Designing a minibinder for an acidic carrier domain

An acidic protein surface poses a chemical problem: its carboxylates are well solvated, and a binder must compensate for stripping their water while also covering the nonpolar groups between them. The target here, a carrier domain-containing protein from Alphaproteobacteria, presents such a site on a helical stretch and its adjoining loops. All effects on binding are inferred from computed structures, and none has been tested in the laboratory.

Target sequence: MTTTLDRICANPLILDLLGAPEAKPDPSLKLVEDFHLDSLDMVELAMALEEEFQVEIPDEDWENAADMSLTQVAELVDRRVAVEQAKVAARAEAVKGR

Starting 88-residue minibinder: SEEQKELIKRFKEMTRELIEIVKKRLKELEEEGIESEDTEEAKEFVKEAEEVLAEEDGESDEALEERIKTLMKVLRTLFRYKRALEAQ

Structure prediction before any mutation:
């Protein structure tokens, strides 16, 4: 079974941003402290995640980015996916009621 | 600082590339006769993004940092329009 974290760590654009194109990164490592992502890298990461998972991740979700690990990024993505799936379900129910 | 100036250069280059992608998609939709709230908003924002790119960067560390924050927001917004237009 493929987890959100597995998908993140398999995305070649994300691996390239992390400097780990040949090895699965340790998910407990931190974006800023351990992977040394700068502001543009963080934007590129956010964009790659939104594309991979077809979600929107609001800017306020990144307020604590300096302390975030890859595990926490996966948790963030899981929350945004759940929001998107709830929207799709609500639209499908509304269409049925028409 | 020199790091800030280099970062701004990188943000600007990516912003220019994304503007071109959004413009291309807008042209495709226009040729198909597709017009929506998303196409109207994206056209307006592309003009705003081009104006931001045309502005001077400033010299102080504070001005450069503010410039970086502005470019971050512009880039994220352009990307969201790109995705919205792709869903048309």
């Amino acid at each position: 079974m493929t987890t959100t974290l597995d998908r993140i760590c398999a995305n070649p654009l994300i691996l390239d941003l992390l400097g780990a194109p040949e090895a699965k990164p340790d998910p407990s490592l931190k974006l800023v402290e351990d992977f040394h992502l700068d502001s543009l890298d963080m934007v590129e990461l956010a964009m790659a995640l939104e594309e991979e998972f077809q979600v929107e991740i609001p800017d306020e979700d990144w307020e604590n980015a300096a302390d975030m690990s890859l595990t926490q990024v996966a948790e963030l993505v899981d929350r945004r996916v759940a929001v998107e799936q709830a929207k799709v379900a609500a639209r499908a129910e509304a269409v049925k009621g028409r | 600082s020199e790091e800030q100036k280099e970062l701004i250069k990188r943000f600007k280059e990516m912003t220019r590339e994304l503007i071109e992608i959004v413009k291309k998609r807008l042209k495709e939709l226009e040729e198909e006769g597709i017009e929506s709230e998303d196409t109207e908003e994206a056209k307006e924002f592309v003009k705003e993004a081009e104006e931001v790119l045309a502005e001077e960067d400033g010299e102080s560390d504070e001005a450069l940092e503010e410039r970086i924050k502005t470019l971050m927001k512009v880039l994220r917004t352009l990307f969201r329009y790109k995705r919205a237009l792709e869903a048309q």

Initially, binder helix 1 sets L7, R10, F11 and M14 around target L40. On helix 3, M72, L75 and F79 cover target V43 and M47, while R76, R80 and R83 face target E50, D59 and the loop from Q54 to I57. Each step mutates the binder and is compared with the baseline, the best design so far.

The first step combines E51K on helix 2 with L75I and F79Y on helix 3, and comes out far behind in the prediction. Binder E51 has no stable contact, whereas L75 and F79 rest on target V43 and M47. Branching and an added hydroxyl may disturb that packing, but the variant cannot be placed reliably enough to tell.

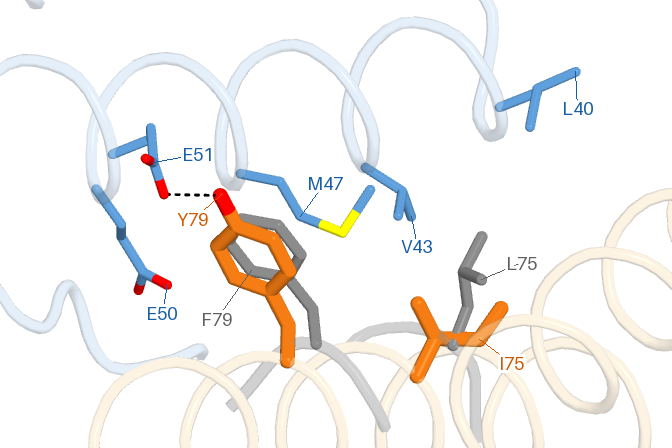
F79Y and L75I near target V43 and M47, with old side chains gray, new ones orange and target residues blue. Here and below, any dashes link polar atoms that lie close in one sampled model; the description keeps to bonds found in a majority of the models.

R10G with M14I is strongly disfavored by the calculation. Both original residues contact target L40, and R10 also forms a salt bridge with target D38. The binding mode becomes uncertain, plausibly because glycine removes the charge and destabilizes helix 1.

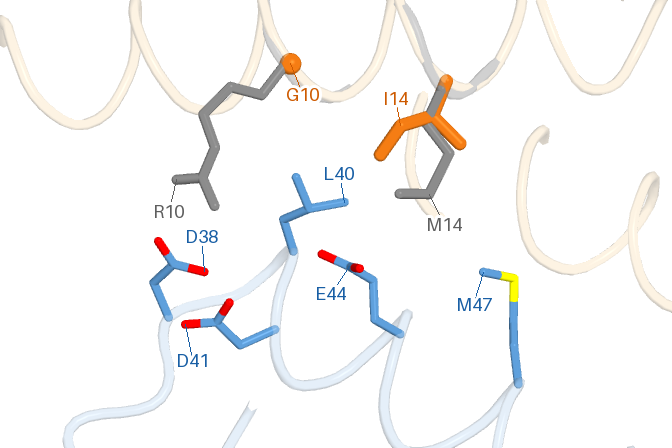
M14I and R10G, overlaid on the baseline pose, near target D38, L40 and E44.

In step 3, F11W, K82N and R83Q rank far worse, with no dependable complex. F11 fits against target S39, L40 and V43, where an indole may be too large. K82 only grazes the target, but R83 lies on target Q54 and hydrogen-bonds to the V55 backbone, which a shorter glutamine might not reach.

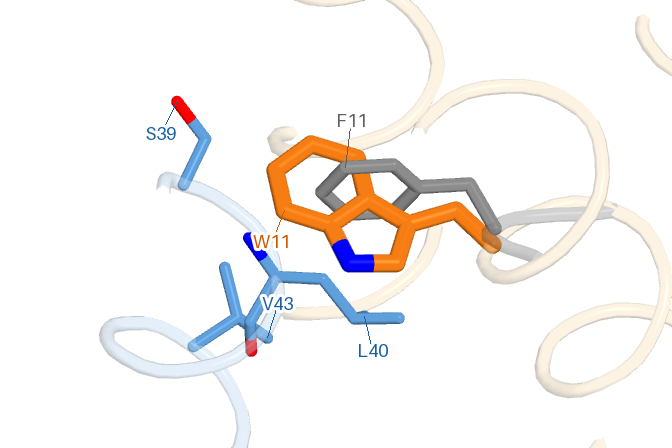
F11W, superimposed on the baseline pose, beside target S39, L40 and V43.

Pairing R10F with F11W is predicted to diminish binding sharply. Phenylalanine cannot replace the salt bridge to target D38, and adjacent bulky rings could crowd target L40, although the model settles on no clear arrangement.

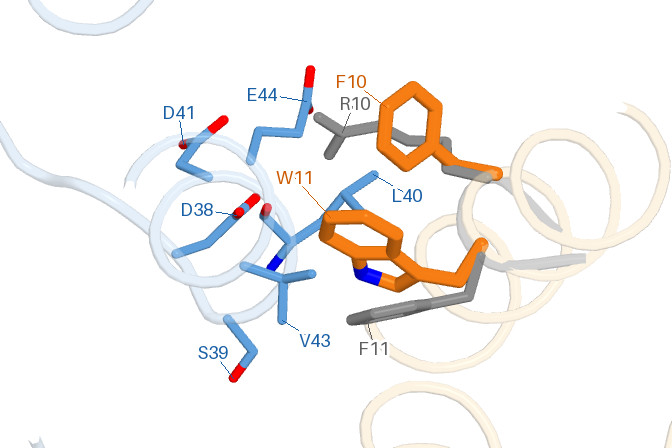
F11W and R10F, overlaid on the baseline pose, around target D38, L40 and V43.

Step 5 introduces I68M, L75F and R76L, and underperforms badly in silico. I68 skims target S39 and L75 meets V43, while R76 bridges to target E50 and D59 and bonds to the I57 backbone. Leucine cannot make those polar contacts, but with the placement unresolved, the larger ring at 75 is equally suspect.

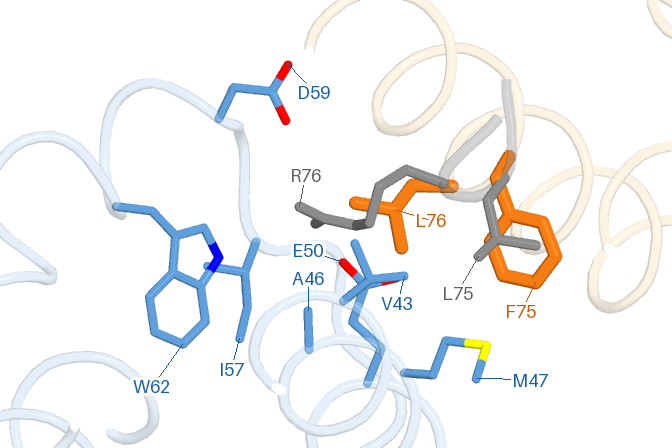
R76L and L75F with target V43, E50, I57 and D59.

The combination F11N, L75D and F79D falls far behind in the prediction, leaving no credible pose. Side chains that covered target L40, V43 and M47 become small and polar, and the new carboxylates are probably repelled by the acidic surface.

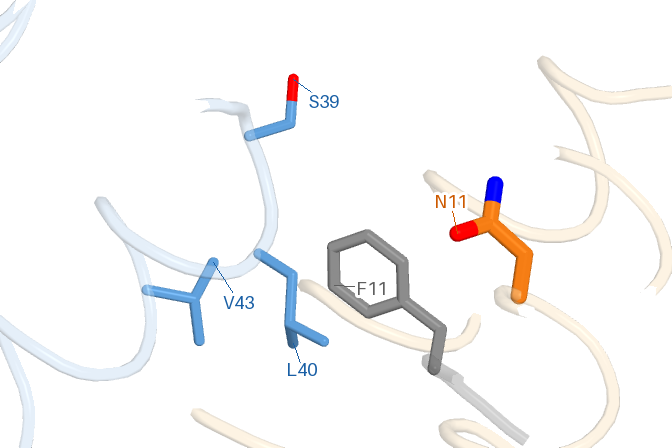
F11N, placed on the baseline pose, facing target S39, L40 and V43.

With F11I, R80W and R83K, the design ranks much worse and its orientation is uncertain. Isoleucine offers target L40 less surface than a ring does. Tryptophan forfeits the salt bridges from R80 to target E50, E56 and D59, and lysine may not reproduce the hold of R83 on the loop.

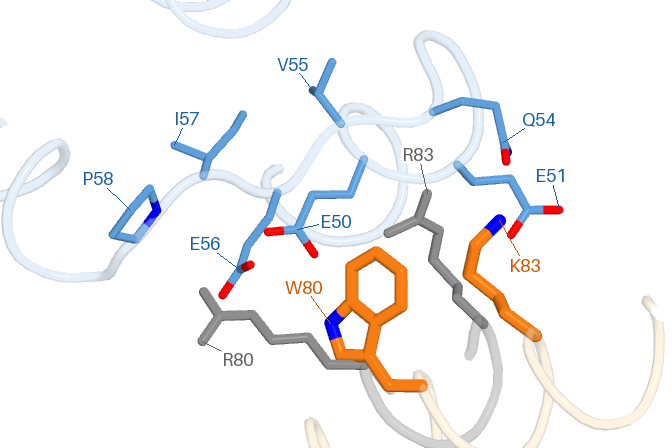
R80W and R83K alongside target E50 and the loop from Q54 to P58.

The calculation heavily disfavors step 8, comprising R10M, M72Y and R80L. Charge pairing is removed at both ends of the site, and a rigid ring replaces the methionine on target V43. No trustworthy complex emerges to separate these effects.

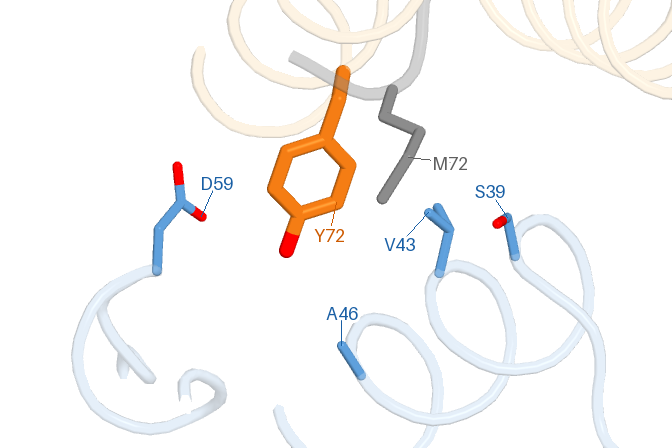
M72Y near target S39, V43, A46 and D59.

In step 9, M14K and K47E come out ahead in the prediction and enter the baseline. M14 lay against target L40 and E44, whereas lysine only brushes E44. Binder position 47, on helix 2, makes no lasting contact in either form. Binder L75 and F79 gain target M47 and E51, respectively, while L7 loses L40 and R76 loses A46. A positive charge near E44 may help, but the contacts do not clearly explain the gain.

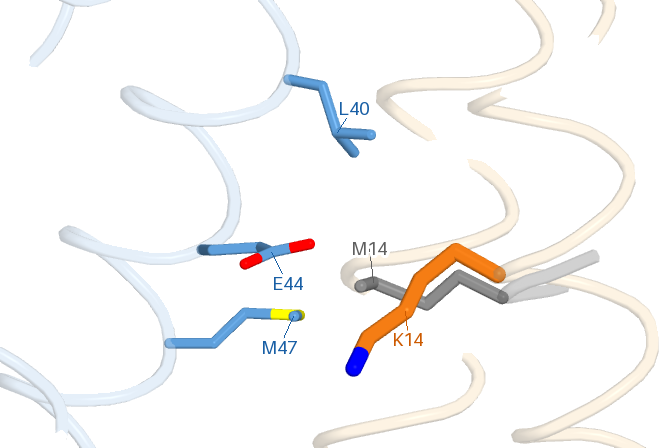
M14K beside target L40, E44 and M47.

K14L with E86L ranks far worse, and the pose becomes unreliable. Removing binder E86 should relieve repulsion from target E51, but the pair also takes away the positive charge near target E44 and adds leucines that may remain exposed.

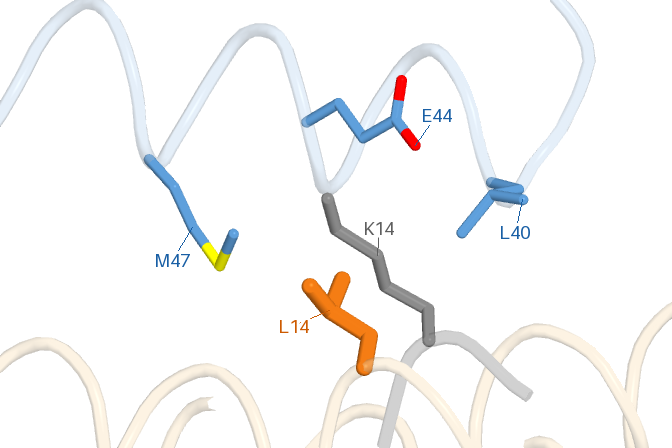
K14L beside target L40, E44 and M47.

Step 11 makes F79M, R80N and R83S, and is predicted to diminish binding greatly. Methionine retains target M47 but loses E51. Asparagine gives up the salt bridges to target E50 and E56 and the bond to the I57 backbone, while serine loses the hold on E50, E51 and V55. Binder L75 also leaves target V43 and M47. The short polar side chains apparently cannot span the gap.

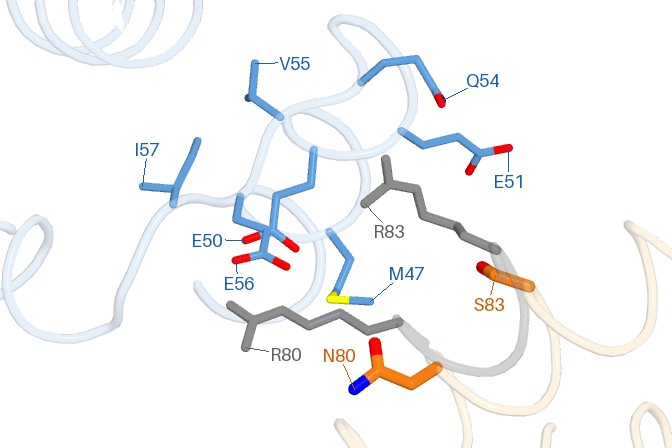
R80N and R83S opposite target E50, E51, V55, E56 and I57.

Together, L18Y, E48V and F79H outperform the baseline in silico and are retained. Tyrosine on helix 1 reaches target M47, which leucine did not. Histidine keeps a ring on M47 and hydrogen-bonds to target E51, whose salt bridge passes from binder R83 to K82. Position 48 stays clear of the target. Fuller coverage of M47 is a plausible benefit, though no mutation is isolated.

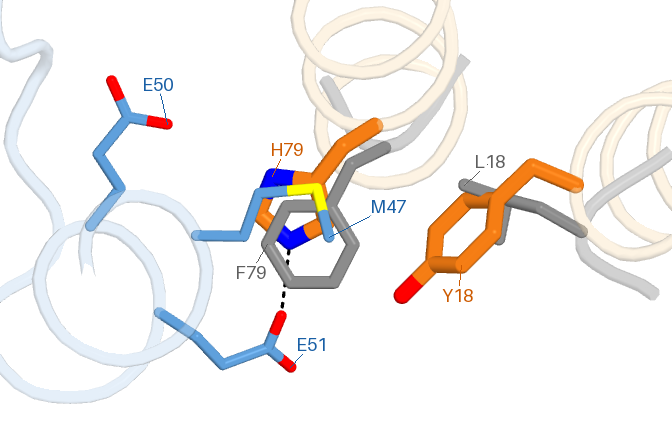
F79H and L18Y around target M47, E50 and E51.

Step 13, comprising E2N, R76M and H79F, is favored by the calculation and becomes the baseline. Position 2 has no stable contact. M76 trades the arginine's bonds to target E50, D59 and I57 for packing against A46, M47 and E50, and the restored F79 lies on M47 and E50. Binder K14 and K82 lose salt bridges, while R83 regains target E51. Charge at 76 is thus dispensable here. The earlier leucine may have had an unsuitable shape, or suffered from its accompanying mutations.

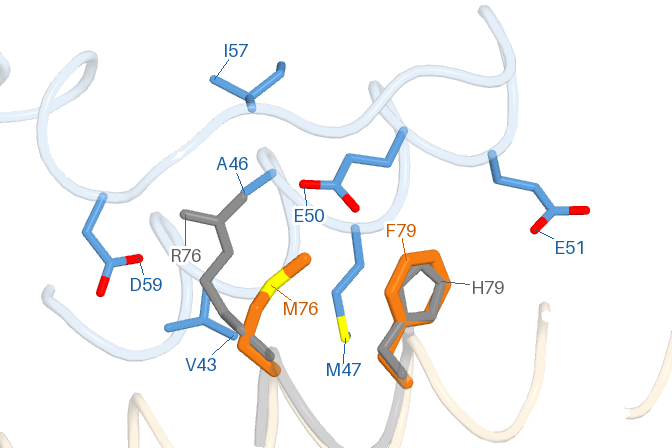
R76M and H79F against target A46, M47 and E50.

The set R10Y, F11I and R80Y underperforms severely in silico, with no convincing placement. Tyrosines cannot replace the salt bridges from R10 to target D38 and D41 or from R80 to E50, and isoleucine again removes the ring over target L40.

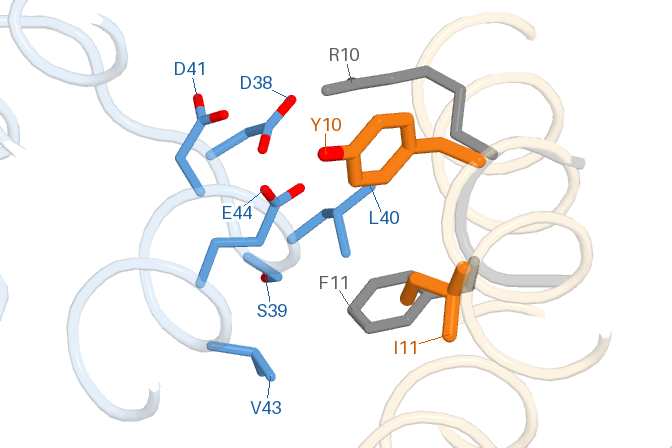
R10Y and F11I, overlaid on the baseline pose, near target D38, L40 and D41.

In step 15, L7F, I68L and M72F rank worse. F7 now leans on target D38, and L68 loses a faint contact with S39. F72 keeps target V43 but exchanges S39 for D59 and W62, while binder F79 slips off target E50. Rings beside carboxylates may repay desolvation poorly.

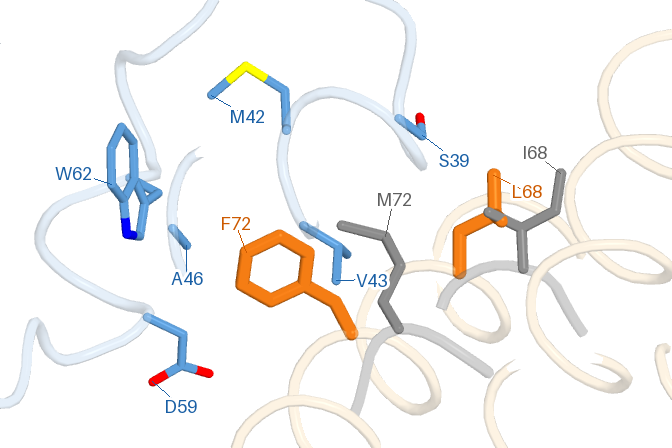
M72F and I68L among target S39, V43, D59 and W62.

L7A with F11Y is strongly disfavored by the calculation. Alanine loses a marginal contact around target D38. Tyrosine adds hydrogen bonds to target S39 and the backbone at S39 and L40, but no longer covers V43, and binder M72 leaves S39. The new bonds seem not to offset the lost packing.

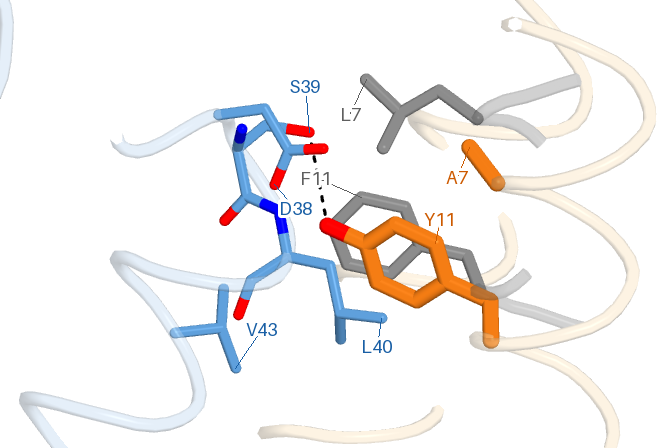
F11Y and L7A next to target D38, S39, L40 and V43.

Step 17 applies R10Q, Y18F and F79M, and finishes far behind in the prediction. Glutamine loses the salt bridges to target D38 and D41, F18 disengages from M47, and M79 keeps M47 but not E50. Binder M76 also shifts from target A46 and M47 to V43, suggesting that the cluster around M47 loosens.

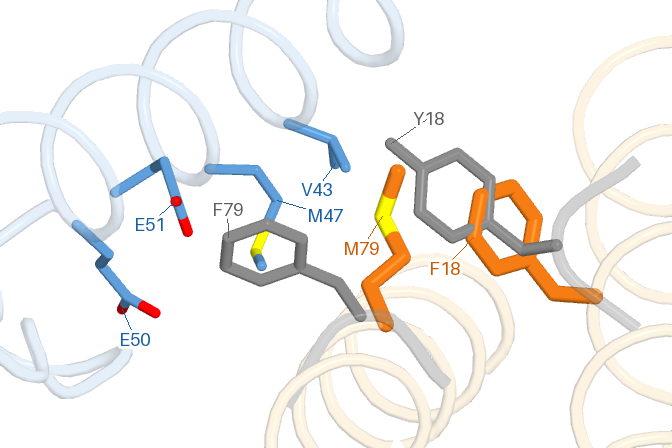
F79M and Y18F near target V43, M47 and E50.

F79V with R80T is predicted to diminish binding substantially. Valine still touches target M47 but not E50, and threonine relinquishes E50, E56 and the I57 backbone. Binder F11 and Y18 lose target V43 and M47, respectively, so short, branched side chains may unsettle the wider interface.

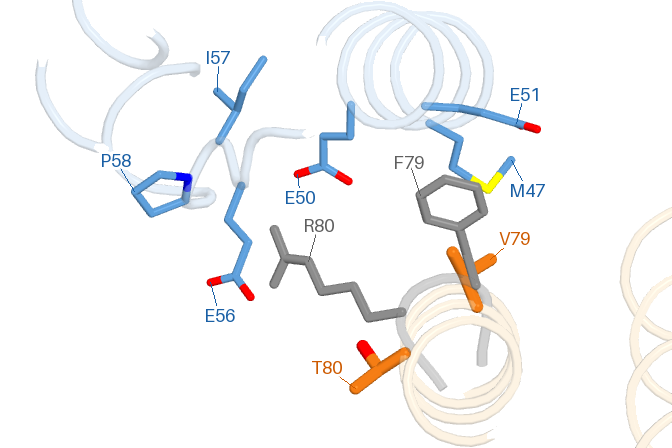
F79V and R80T facing target M47, E50, E56 and I57.

The best design is therefore that of step 13, which ranks far better than the start and has a confidently modeled interface. It carries E2N, M14K, L18Y, K47E, E48V and R76M.

Final sequence: SNEQKELIKRFKEKTREYIEIVKKRLKELEEEGIESEDTEEAKEFVEVAEEVLAEEDGESDEALEERIKTLMKVLMTLFRYKRALEAQ

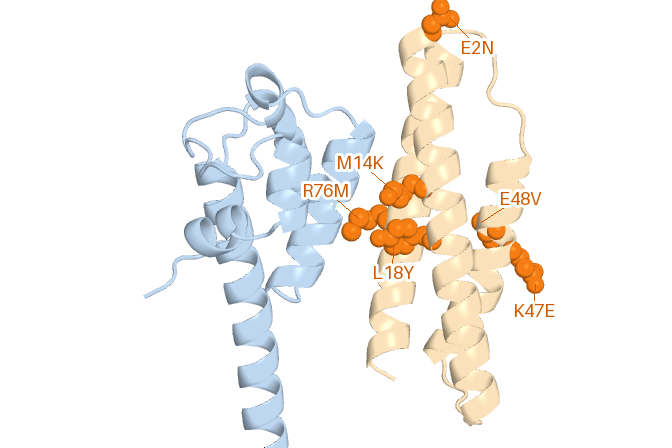
The final complex, with the target pale blue, the binder pale orange and side chains differing from the start as orange spheres.

The predictions favor a nonpolar center flanked by long, positively charged side chains, although the mutations always come in groups and individual roles remain inferences. At the center, they favor phenylalanine at binder position 11 over target L40 and V43, aliphatic M72 and L75 on V43, and Y18, flexible M76 and a ring at 79 (phenylalanine or histidine) around M47. At the edges, they favor R10 for target D38 and D41, R80 for E50 and the I57 backbone, and R83 for E51 and the V55 backbone, with lysine at 14 near E44. They disfavor designs that replace these arginines or F11, place rings at 72 or 75, shrink 79 to an aliphatic side chain, or bring carboxylates into the nonpolar center.